Our target is the DUF4468 domain-containing protein from Antarcticibacterium.

Target sequence: MKITLLFLLVLTTTSGISQEVYTSHATQHFPSAEVISMDRVITVDDQKITIKSVTNENKVKIQTLQITGKVTNYDNGYSFVEYRCTTRNSRSPSTVIIKKDRPSFITLLQPSLTDHNTLEELKILLDR

Starting nanobody, numbered sequentially along the chain: QVQLQESGGGLVQPGGSLRLSCAASGSISSINSMGWYRQTPGNQRELVATITNRGVTVYADSLKGRFTISRENAENTVYLQMNSLKPEDTAIYYCKYLSLTDDFKPLDYWGQGTQVTVSS

The predicted pose of the binder on its target:
């Protein structure tokens, strides 16, 4: 299934910069493996990754991750792009991993919100 | 403010089946996800299965389709159907419900647990 046509129309930028758009309705948290319902729109351009998250009560959170590095890895016959990112203050380094062809999820590694000395892993489950 | 009541545990022979249920009562705000965890003595609780309010499910890899989670949409009740039970499935099974705060943080509610024993 291709979702690019609909999302491209919704998420084009004013500058005409090419970007990839993904949508999600569930996120799995690790190490607990718990799945949580949360609507997200993830946009990826050459400079940043934006994650817009909406709760069931319509609260909105926008997370902007500045891309500082990009590495393409190959594993078990699949290509993955690893984006190394920072937040605005560079105190919160993050890693985003996306399979290049028809990804089923996006991996986000970031410092824990409750204990900044630990990392949390999110698998953002992509819509079909 | 939220109370969870598990039921359906017990003693069963290998190859048998059990169905666990967990019902929430009390002041229940929007429940995001529900699930089952299990614990053996000396070990941490491990995921068995979770299901979101929109029906997205995740299972522990080791279950290989033997367990099925479902939820009653209007009743804040979650079920775990356990088939082809093995002695290794012996554990205390805990129900867990989760809601999200306005700050996107999970707020967890745990049941007291129900014992499942699979013994020949």
């Amino acid at each position: 299934m291709k979702i690019t046509l609909l999302f491209l129309l919704v998420l084009t930028t004013t500058s005409g910069i090419s970007q990839e758009v993904y949508t999600s309705h569930a996120t799995q948290h690790f190490p607990s493996a718990e799945v949580i319902s949360m609507d997200r729109v993830i946009t990826v351009d050459d400079q940043k990754i934006t994650i817009k998250s909406v709760t069931n009560e319509n609260k909105v959170k926008i997370q902007t991750l500045q891309i500082t590095g990009k590495v393409t890895n190959y594993d078990n016959g699949y290509s993955f792009v690893e984006y190394r990112c920072t937040t605005r203050n560079s105190r919160s380094p993050s890693t985003v991993i996306i399979k290049k062809d028809r990804p089923s999820f996006i991996t986000l590694l970031q410092p824990s919100l409750t204990d900044h000395n630990t990392l949390e892993e999110l698998k953002i489950l992509l819509d079909r | 403010q939220v109370q969870l009541q598990e039921s359906g545990g017990g003693l069963v022979q290998p190859g048998g089946s059990l169905r666990l249920s967990c019902a929430a009562s009390g002041s229940i705000s929007s429940i995001n996800s529900m699930g089952w965890y299990r614990q053996t003595p000396g070990n941490q609780r491990e995921l068995v299965a979770t299901i979101t309010n929109r029906g997205v499910t995740v299972y522990a890899d080791s279950l290989k389709g033997r367990f099925t989670i479902s939820r009653e949409n209007a009743e804040n009740t979650v079920y775990l159907q356990m088939n082809s039970l093995k002695p290794e499935d012996t554990a205390i099974y805990y129900c867990k419900y989760l809601s999200l705060t306005d700050d996107f943080k999970p707020l967890d509610y745990w049941g007291q647990g129900t014992q499942v024993t699979v013994s020949s």

Every structure and every effect I describe is computed; none of it has been measured at the bench.

## Asn32Thr

The first swap is in CDR1, the first of the nanobody's three binding loops. The Asn32Thr variant — drop; it is predicted to bind the target far worse. In the parent, Asn32 lies against the target's Ile36 and Ser37, and its side chain hydrogen-bonds to the backbone of Ser37. With threonine there, the model doesn't settle on a placement, so we have no new contacts to read. Threonine is shorter and has no amide group, so it may fail to replace that hydrogen bond. The parent stays as it is.

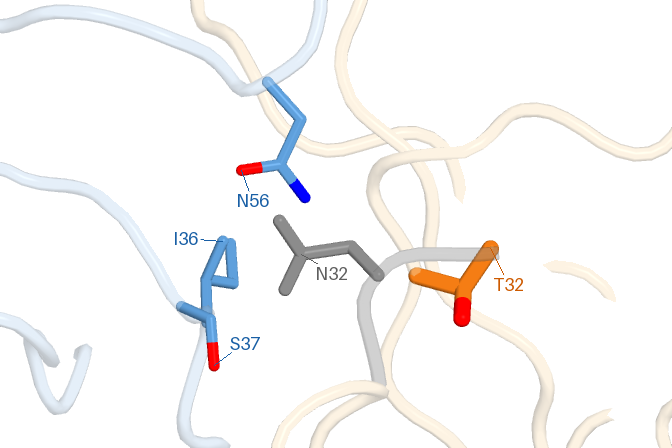
Asn32Thr, with the old side chain in gray, the new one in orange and the target's Ile36, Ser37 and Asn56 in blue. Here and below, any dashes link polar atoms that lie close in one sampled model; the description keeps to bonds found in a majority of the models.

## Thr52Val and Val58Ile

Now two swaps together, both in CDR2. It seems that the Thr52Val and Val58Ile variant binds the target far less strongly than the parent, as the model predicts it. In the parent, Thr52 touches the target's Val35, Ile36 and Ser37, while Val58 rests on Val35. The variant's own placement is too uncertain to compare. The old contacts don't explain the loss, since both newcomers could still offer a hydrophobic surface. Nor can we say which swap does the damage. Neither is carried forward.

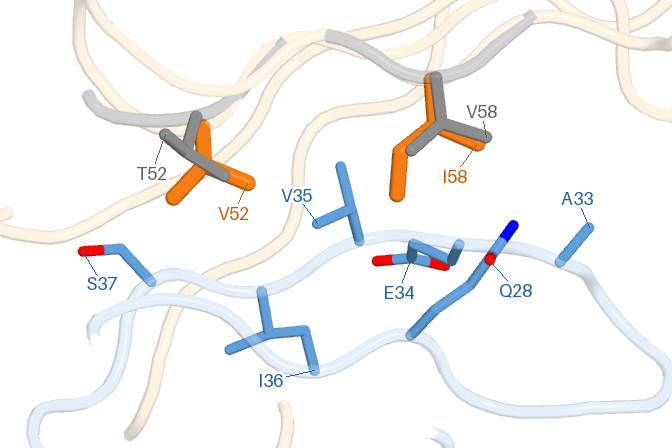
Thr52Val and Val58Ile, laid onto the earlier design's pose, near the target's Gln28, Ala33, Glu34, Val35, Ile36 and Ser37.

## Ile51Pro

Next door in CDR2, isoleucine 51 becomes proline. In the presence of Ile51Pro, predicted binding to the target appears greatly diminished. Yet Ile51 has no lasting contact with the target in the parent, so there is no lost partner to blame. Proline is a rigid residue, and my inference is that it disturbs the loop that holds its neighbors in place. The model gives no dependable picture of the variant to check that against. We keep the parent's isoleucine.

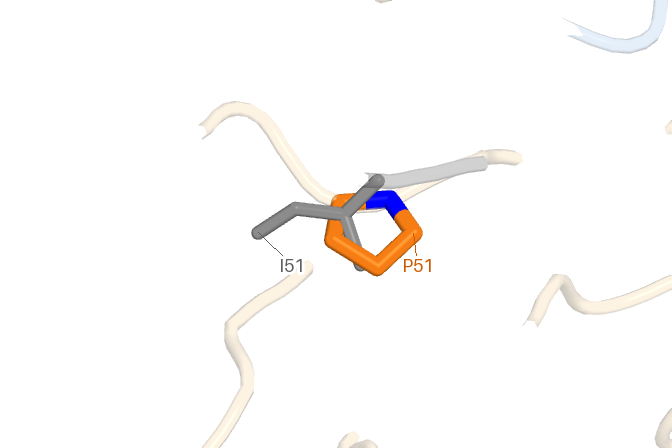
Ile51Pro, laid onto the earlier design's pose, with no target residue close enough to be drawn.

## Leu98Ile and Phe104Ile

We move to CDR3, the long third loop, where two side chains both become isoleucine. It would seem that Leu98Ile with Phe104Ile leaves predicted affinity for the target far lower. In the parent, Leu98 covers the target's Glu34 and Ile36. Phe104 reaches a wider patch: Met38, Ser53, Thr55, Lys59, Val60 and Lys61. Isoleucine is hydrophobic too, so greasiness alone doesn't account for the result; a change of shape at either position might. The variant's binding pose is unresolved and the swaps came as a pair, so the blame can't be divided. The parent is unchanged.

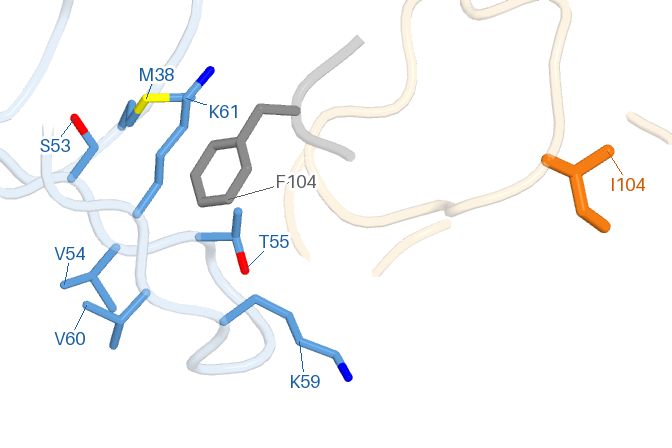
Phe104Ile, laid onto the earlier design's pose, with the target's Met38, Ser53, Val54, Thr55, Lys59, Val60 and Lys61.

## Val58Leu and Lys96Tyr

Here one swap is in CDR2 and the other in CDR3. Val58Leu together with Lys96Tyr weakens predicted binding to the target. The parent's Val58 sits on the target's Val35, and its Lys96 forms a salt bridge with Glu34. Tyrosine has no positive charge to offer that glutamate, which may be part of the cost. Still, leucine arrives at the same time, and the model can't place the variant reliably, so the two effects stay tangled. Both swaps are set aside.

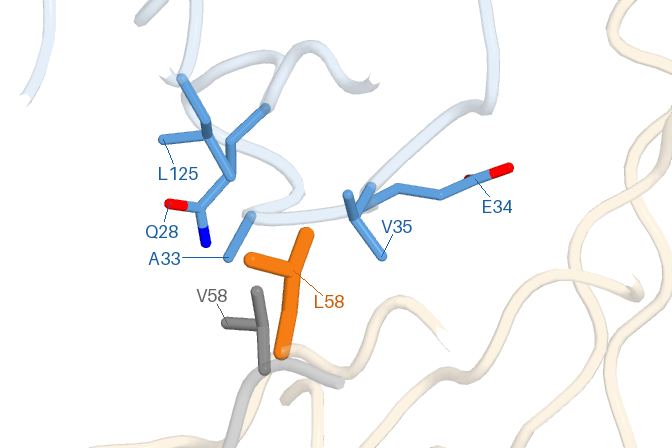
Val58Leu, laid onto the earlier design's pose, near the target's Gln28, Ala33, Glu34, Val35 and Leu125.

## Ser33Glu and Phe104Ile

Phe104Ile returns, this time alongside a CDR1 swap, Ser33Glu. All told, the Ser33Glu and Phe104Ile variant is predicted to bind the target much more weakly. In the parent, Ser33 hydrogen-bonds to the backbone of the target's Val35, while Phe104 covers the patch around Met38 and Lys61. A new negative charge at position 33 would come near the target's Glu34, and the two may repel. That is only a possibility, because no trustworthy pose emerges and Phe104 changes as well. The parent goes on without either swap.

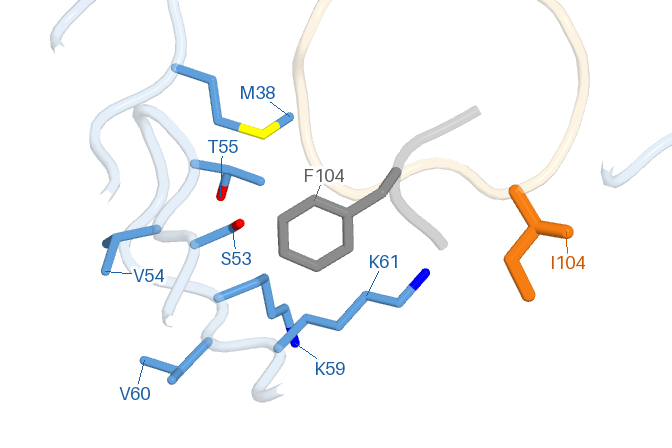
Phe104Ile, laid onto the earlier design's pose, with the target's Met38, Ser53, Val54, Thr55, Lys59, Val60 and Lys61.

## Ile51Leu

Back to position 51 in CDR2, now with leucine. The Ile51Leu variant — no gain, no loss; its predicted binding is about the same as the parent's. Neither side chain keeps a lasting contact with the target. Elsewhere, Leu98 loses its contact with the target's Glu34, and Leu100 loses its contact with Ile36, without a visible penalty overall. Leucine resembles isoleucine in size and greasiness, which probably explains why the position tolerates it. With nothing gained, the parent keeps isoleucine.

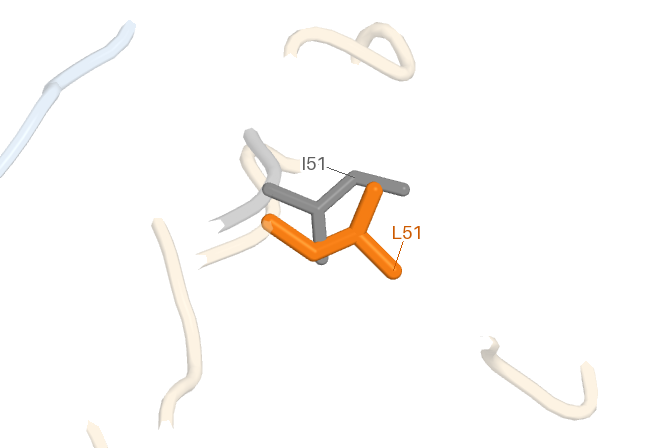
Ile51Leu, with no target residue close enough to be drawn.

## Thr50Lys and Asp108Arg

Two positive charges go in, at Thr50 in CDR2 and Asp108 in CDR3. It seems that the Thr50Lys and Asp108Arg variant is predicted to bind the target far less strongly than the parent. The parent's Thr50 only grazes the target's Val35, and Asp108 lies close to Glu34, negative beside negative. On charge alone, arginine near that glutamate ought to help, so the contacts don't explain this drop. The model leaves the variant's placement open, and we can't tell which swap is responsible. Neither enters the parent.

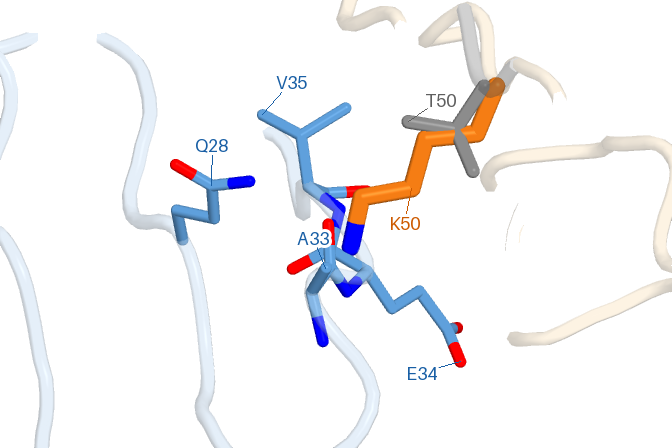
Thr50Lys, laid onto the earlier design's pose, near the target's Gln28, Ala33, Glu34 and Val35.

## Asp108Val

The same aspartate in CDR3 now becomes valine, on its own. In the presence of Asp108Val, predicted binding to the target appears greatly enhanced. Asp108 had been sitting near the target's Glu34, like charge against like. Val108 makes no lasting contact of its own, so the benefit probably comes from removing that repulsion rather than from a new attraction. The variant becomes the parent, and Val108 is carried forward.

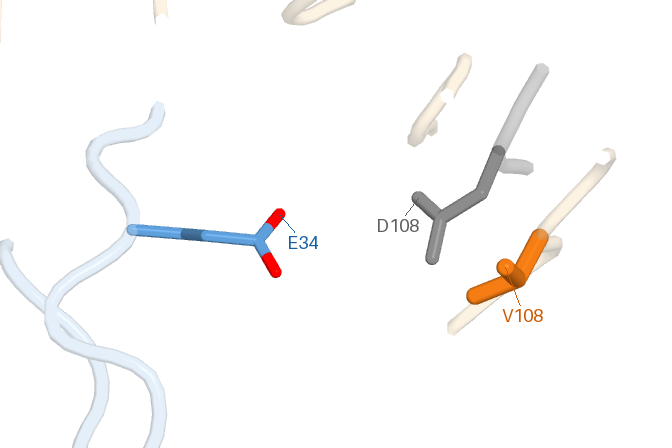
Asp108Val, beside the target's Glu34.

## Asp102Gly and Phe104Pro

Two more CDR3 positions change together on the new parent. It would seem that Asp102Gly with Phe104Pro leaves predicted affinity for the target lower. Asp102 now forms a salt bridge with the target's Lys59, and Phe104 touches Met38, Ser53, Thr55 and Lys61. In the variant, the nanobody settles in a different pose. Gly102 hydrogen-bonds through its backbone to Lys123, and Pro104 meets Phe105 and Leu125. Glycine has no side chain to pair with a lysine, which may contribute, but the shift in pose and the second swap prevent a clean reading. The parent keeps Asp102 and Phe104.

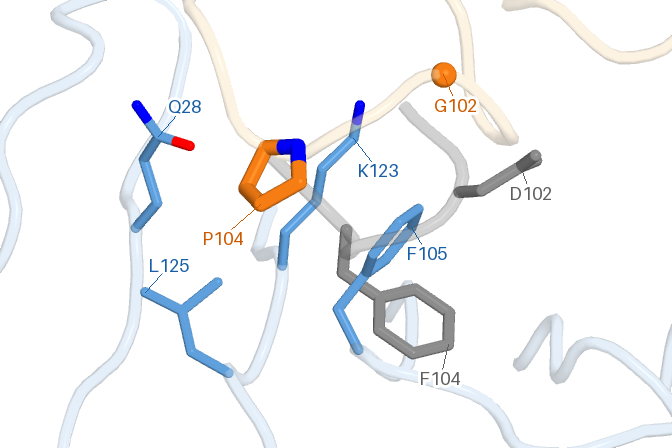
Asp102Gly and Phe104Pro, with the old binder laid onto the new pose, near the target's Gln28, Phe105, Lys123 and Leu125.

## Phe104Leu and Pro106Gln

Position 104 changes again, now to leucine, with glutamine at 106 in the same loop. Phe104Leu together with Pro106Gln strengthens predicted binding to the target. Leu104 keeps Met38 and Lys61, gives up Ser53 and Thr55, and picks up Gln63. Pro106 had no lasting contact; Gln106 hydrogen-bonds to the target's His29 and, through its own backbone, to Thr114. Nearby, Leu100 now reaches Met38, and Asp102 bonds to the backbone of Asn56. The added polar contacts may help, though the pair can't be separated. Both swaps join the parent.

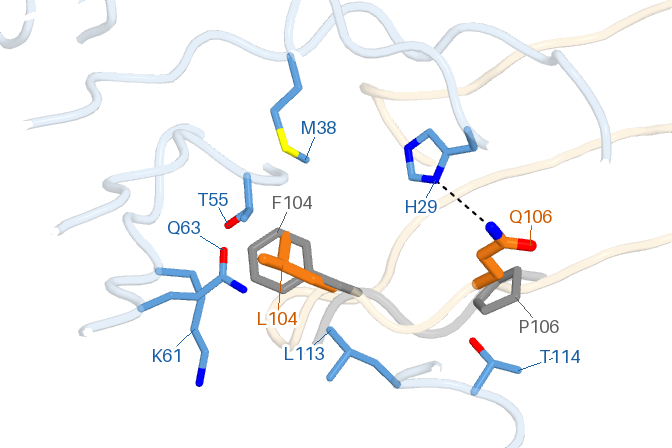
Phe104Leu and Pro106Gln, with the target's His29, Met38, Thr55, Lys61, Gln63, Leu113 and Thr114.

## Arg54Ser

In CDR2, arginine 54 becomes serine. All told, the Arg54Ser variant is predicted to bind the target far more weakly. In the parent, Arg54 lies against the target's Ser37 and forms a salt bridge with Asp39. Serine is small and uncharged, so it can't replace that salt bridge, and this is the likely reason for the fall. The model offers no firm placement for the variant. Arg54 stays in the parent.

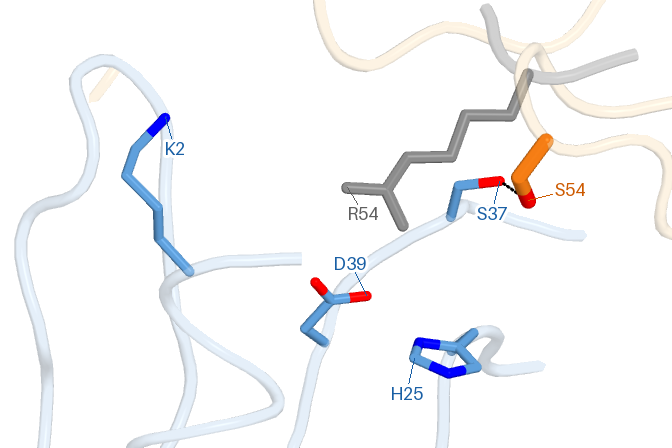
Arg54Ser, near the target's Lys2, His25, Ser37 and Asp39.

## Leu104Asn

The new leucine at 104 in CDR3 is exchanged for asparagine. The Leu104Asn variant — drop; it is predicted to bind the target far worse. Asn104 does find partners: its side chain hydrogen-bonds to the target's Arg40 and Gln63, and its backbone to Gln110. What disappears is the contact with Met38 and Lys61, along with Asp102's salt bridge to Lys59 and Val56's contact with Val35. A polar side chain probably can't make up for the lost hydrophobic contact. Leu104 remains.

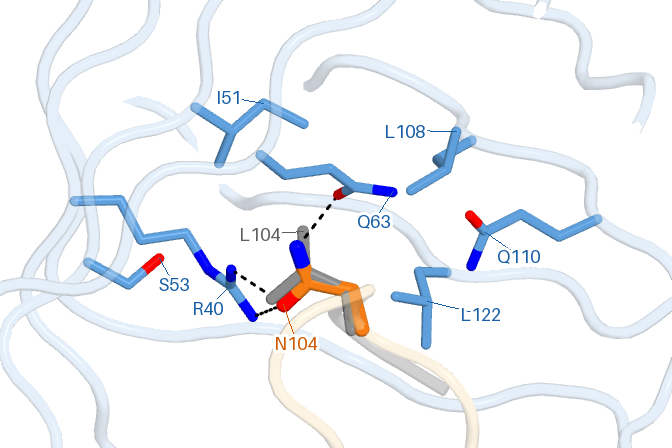
Leu104Asn, with the old binder laid onto the new pose, near the target's Arg40, Ile51, Ser53, Gln63, Leu108, Gln110 and Leu122.

## Leu98Ala

Leucine 98, also in CDR3, is cut back to alanine. It seems that the Leu98Ala variant is predicted to bind the target far less strongly than the parent. Leu98 covers the target's Glu34 and Ile36; Ala98 still touches Glu34 but no longer reaches Ile36. Ser33 and Tyr37 gain hydrogen bonds to the target nearby, and these don't rescue the variant. The simplest inference is that alanine is too small to fill the space. The parent keeps its leucine.

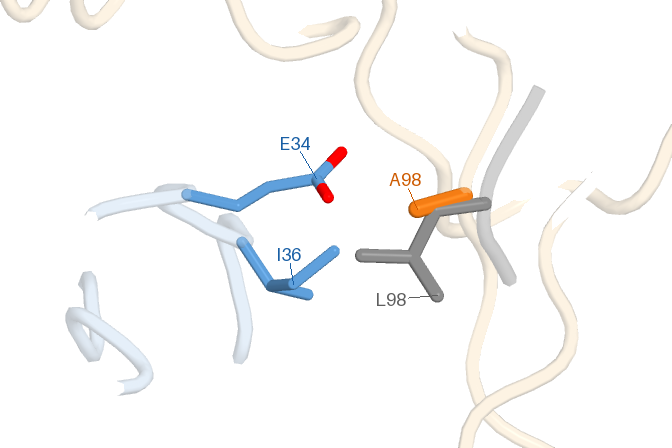
Leu98Ala, beside the target's Glu34 and Ile36.

## Ser33Thr

In CDR1, serine 33 becomes threonine. In the presence of Ser33Thr, predicted binding to the target appears enhanced. Thr33 keeps the hydrogen bond that Ser33 made to the backbone of the target's Val35. Elsewhere there are only losses: Thr50 no longer touches Glu34, and Asp102 drops its bond to the backbone of Asn56. The contacts, then, don't explain the gain; they show only that threonine preserves the key bond. Thr33 goes into the new parent.

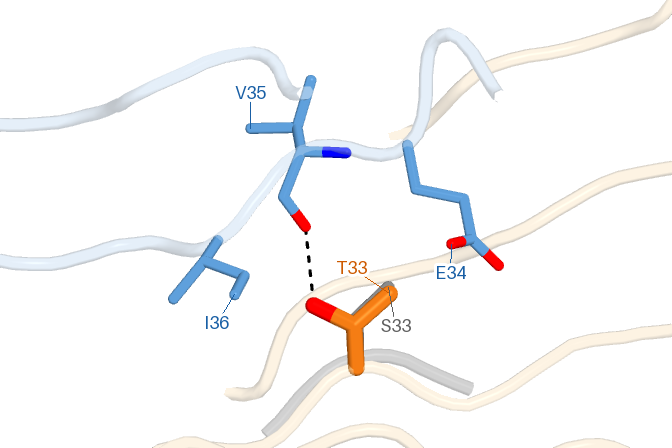
Ser33Thr, near the target's Glu34, Val35 and Ile36.

## Arg54Asn and Lys96Arg

Two positively charged residues change at once, Arg54 in CDR2 and Lys96 in CDR3. It would seem that Arg54Asn with Lys96Arg leaves predicted affinity for the target far lower. The parent's Arg54 pairs with the target's Asp39, and its Lys96 with Glu34. Asparagine gives up the first charge, a probable cost, whereas arginine retains the second. Whether Lys96Arg does harm as well remains unknown, since the variant has no clear pose. Both original residues stay.

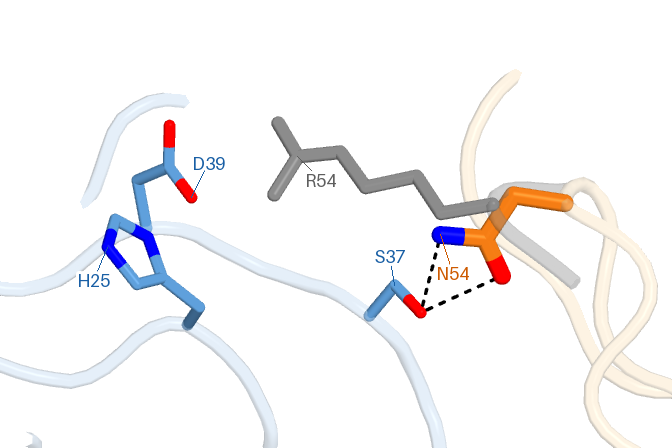
Arg54Asn, near the target's His25, Ser37 and Asp39.

## Ile31Phe

Isoleucine 31 in CDR1 gives way to phenylalanine. Ile31Phe greatly weakens predicted binding to the target. Ile31 touches the target's Met38 and Thr55, and its backbone hydrogen-bonds to Asn56. Phe31 keeps that backbone bond but moves onto Ser37 and Asn56, and Thr52 loses its contact with Ser37. The larger aromatic ring probably fits this spot poorly. The parent retains Ile31.

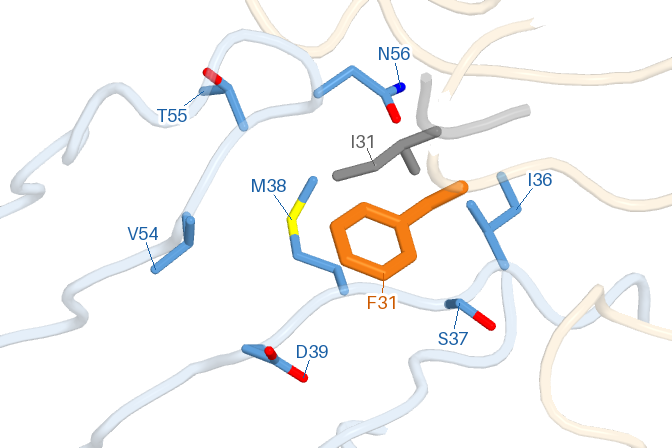
Ile31Phe, with the target's Ile36, Ser37, Met38, Asp39, Val54, Thr55 and Asn56.

## Asp102Trp

Finally, aspartate 102 in CDR3 becomes tryptophan. All told, the Asp102Trp variant is predicted to bind the target more weakly. Asp102 hydrogen-bonds to the target's Thr55 and forms a salt bridge with Lys59. Trp102 goes with a different pose, where it bonds to Asp75 and lies among Tyr78, Phe80, Ile97, Lys99 and Phe105. Tryptophan carries no negative charge for Lys59, so losing that pairing may matter, although the whole interface has moved. Asp102 stays.

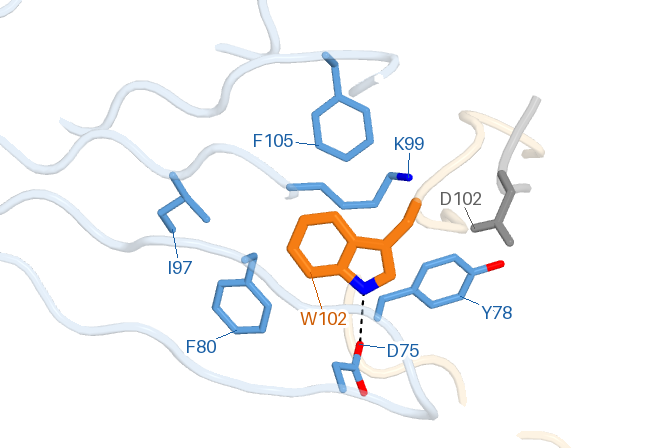
Asp102Trp, with the old binder laid onto the new pose, near the target's Asp75, Tyr78, Phe80, Ile97, Lys99 and Phe105.

## The design we end with

The best design is the parent carrying Ser33Thr, Phe104Leu, Pro106Gln and Asp108Val, and it is predicted to bind far better than the start.

Final sequence: QVQLQESGGGLVQPGGSLRLSCAASGSISSINTMGWYRQTPGNQRELVATITNRGVTVYADSLKGRFTISRENAENTVYLQMNSLKPEDTAIYYCKYLSLTDDLKQLVYWGQGTQVTVSS

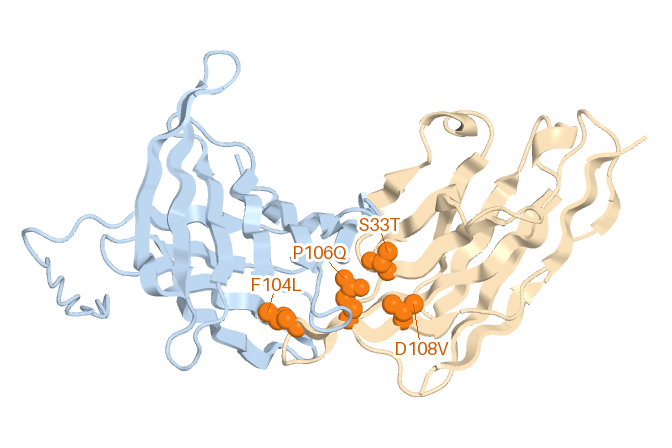
The whole final complex, target in pale blue and binder in pale orange, with the side chains that differ from the start as orange spheres.

## What this target wants

The predictions favor a binder that matches the target's charges. Arg54 faces Asp39, and losing it alone is costly. Lys96 faces Glu34, and a positive charge looks sensible there, though it was only tested alongside other swaps. Asp102 suits Lys59. Near Glu34, avoid a negative charge at position 108; uncharged valine does well, while arginine was tried only in company.

Between those charges, the predictions favor hydrophobic side chains of the right size. Leu98 should stay large enough to reach Ile36, and Ile31 should not grow into phenylalanine. At 104, leucine works beside Gln106 and asparagine does not. Isoleucine did poorly there, but never alone, so being greasy may not be enough.

Small polar residues matter in CDR1. Keep Asn32, and at 33 choose threonine, which holds the bond to Val35's backbone. Gln106 offers polar contact with His29, although its share of the gain is unproven. Thr52 and Val58 are best left alone until their swaps are tested singly. And keep proline out of position 51: even a residue that doesn't touch the target can matter to the ones that do.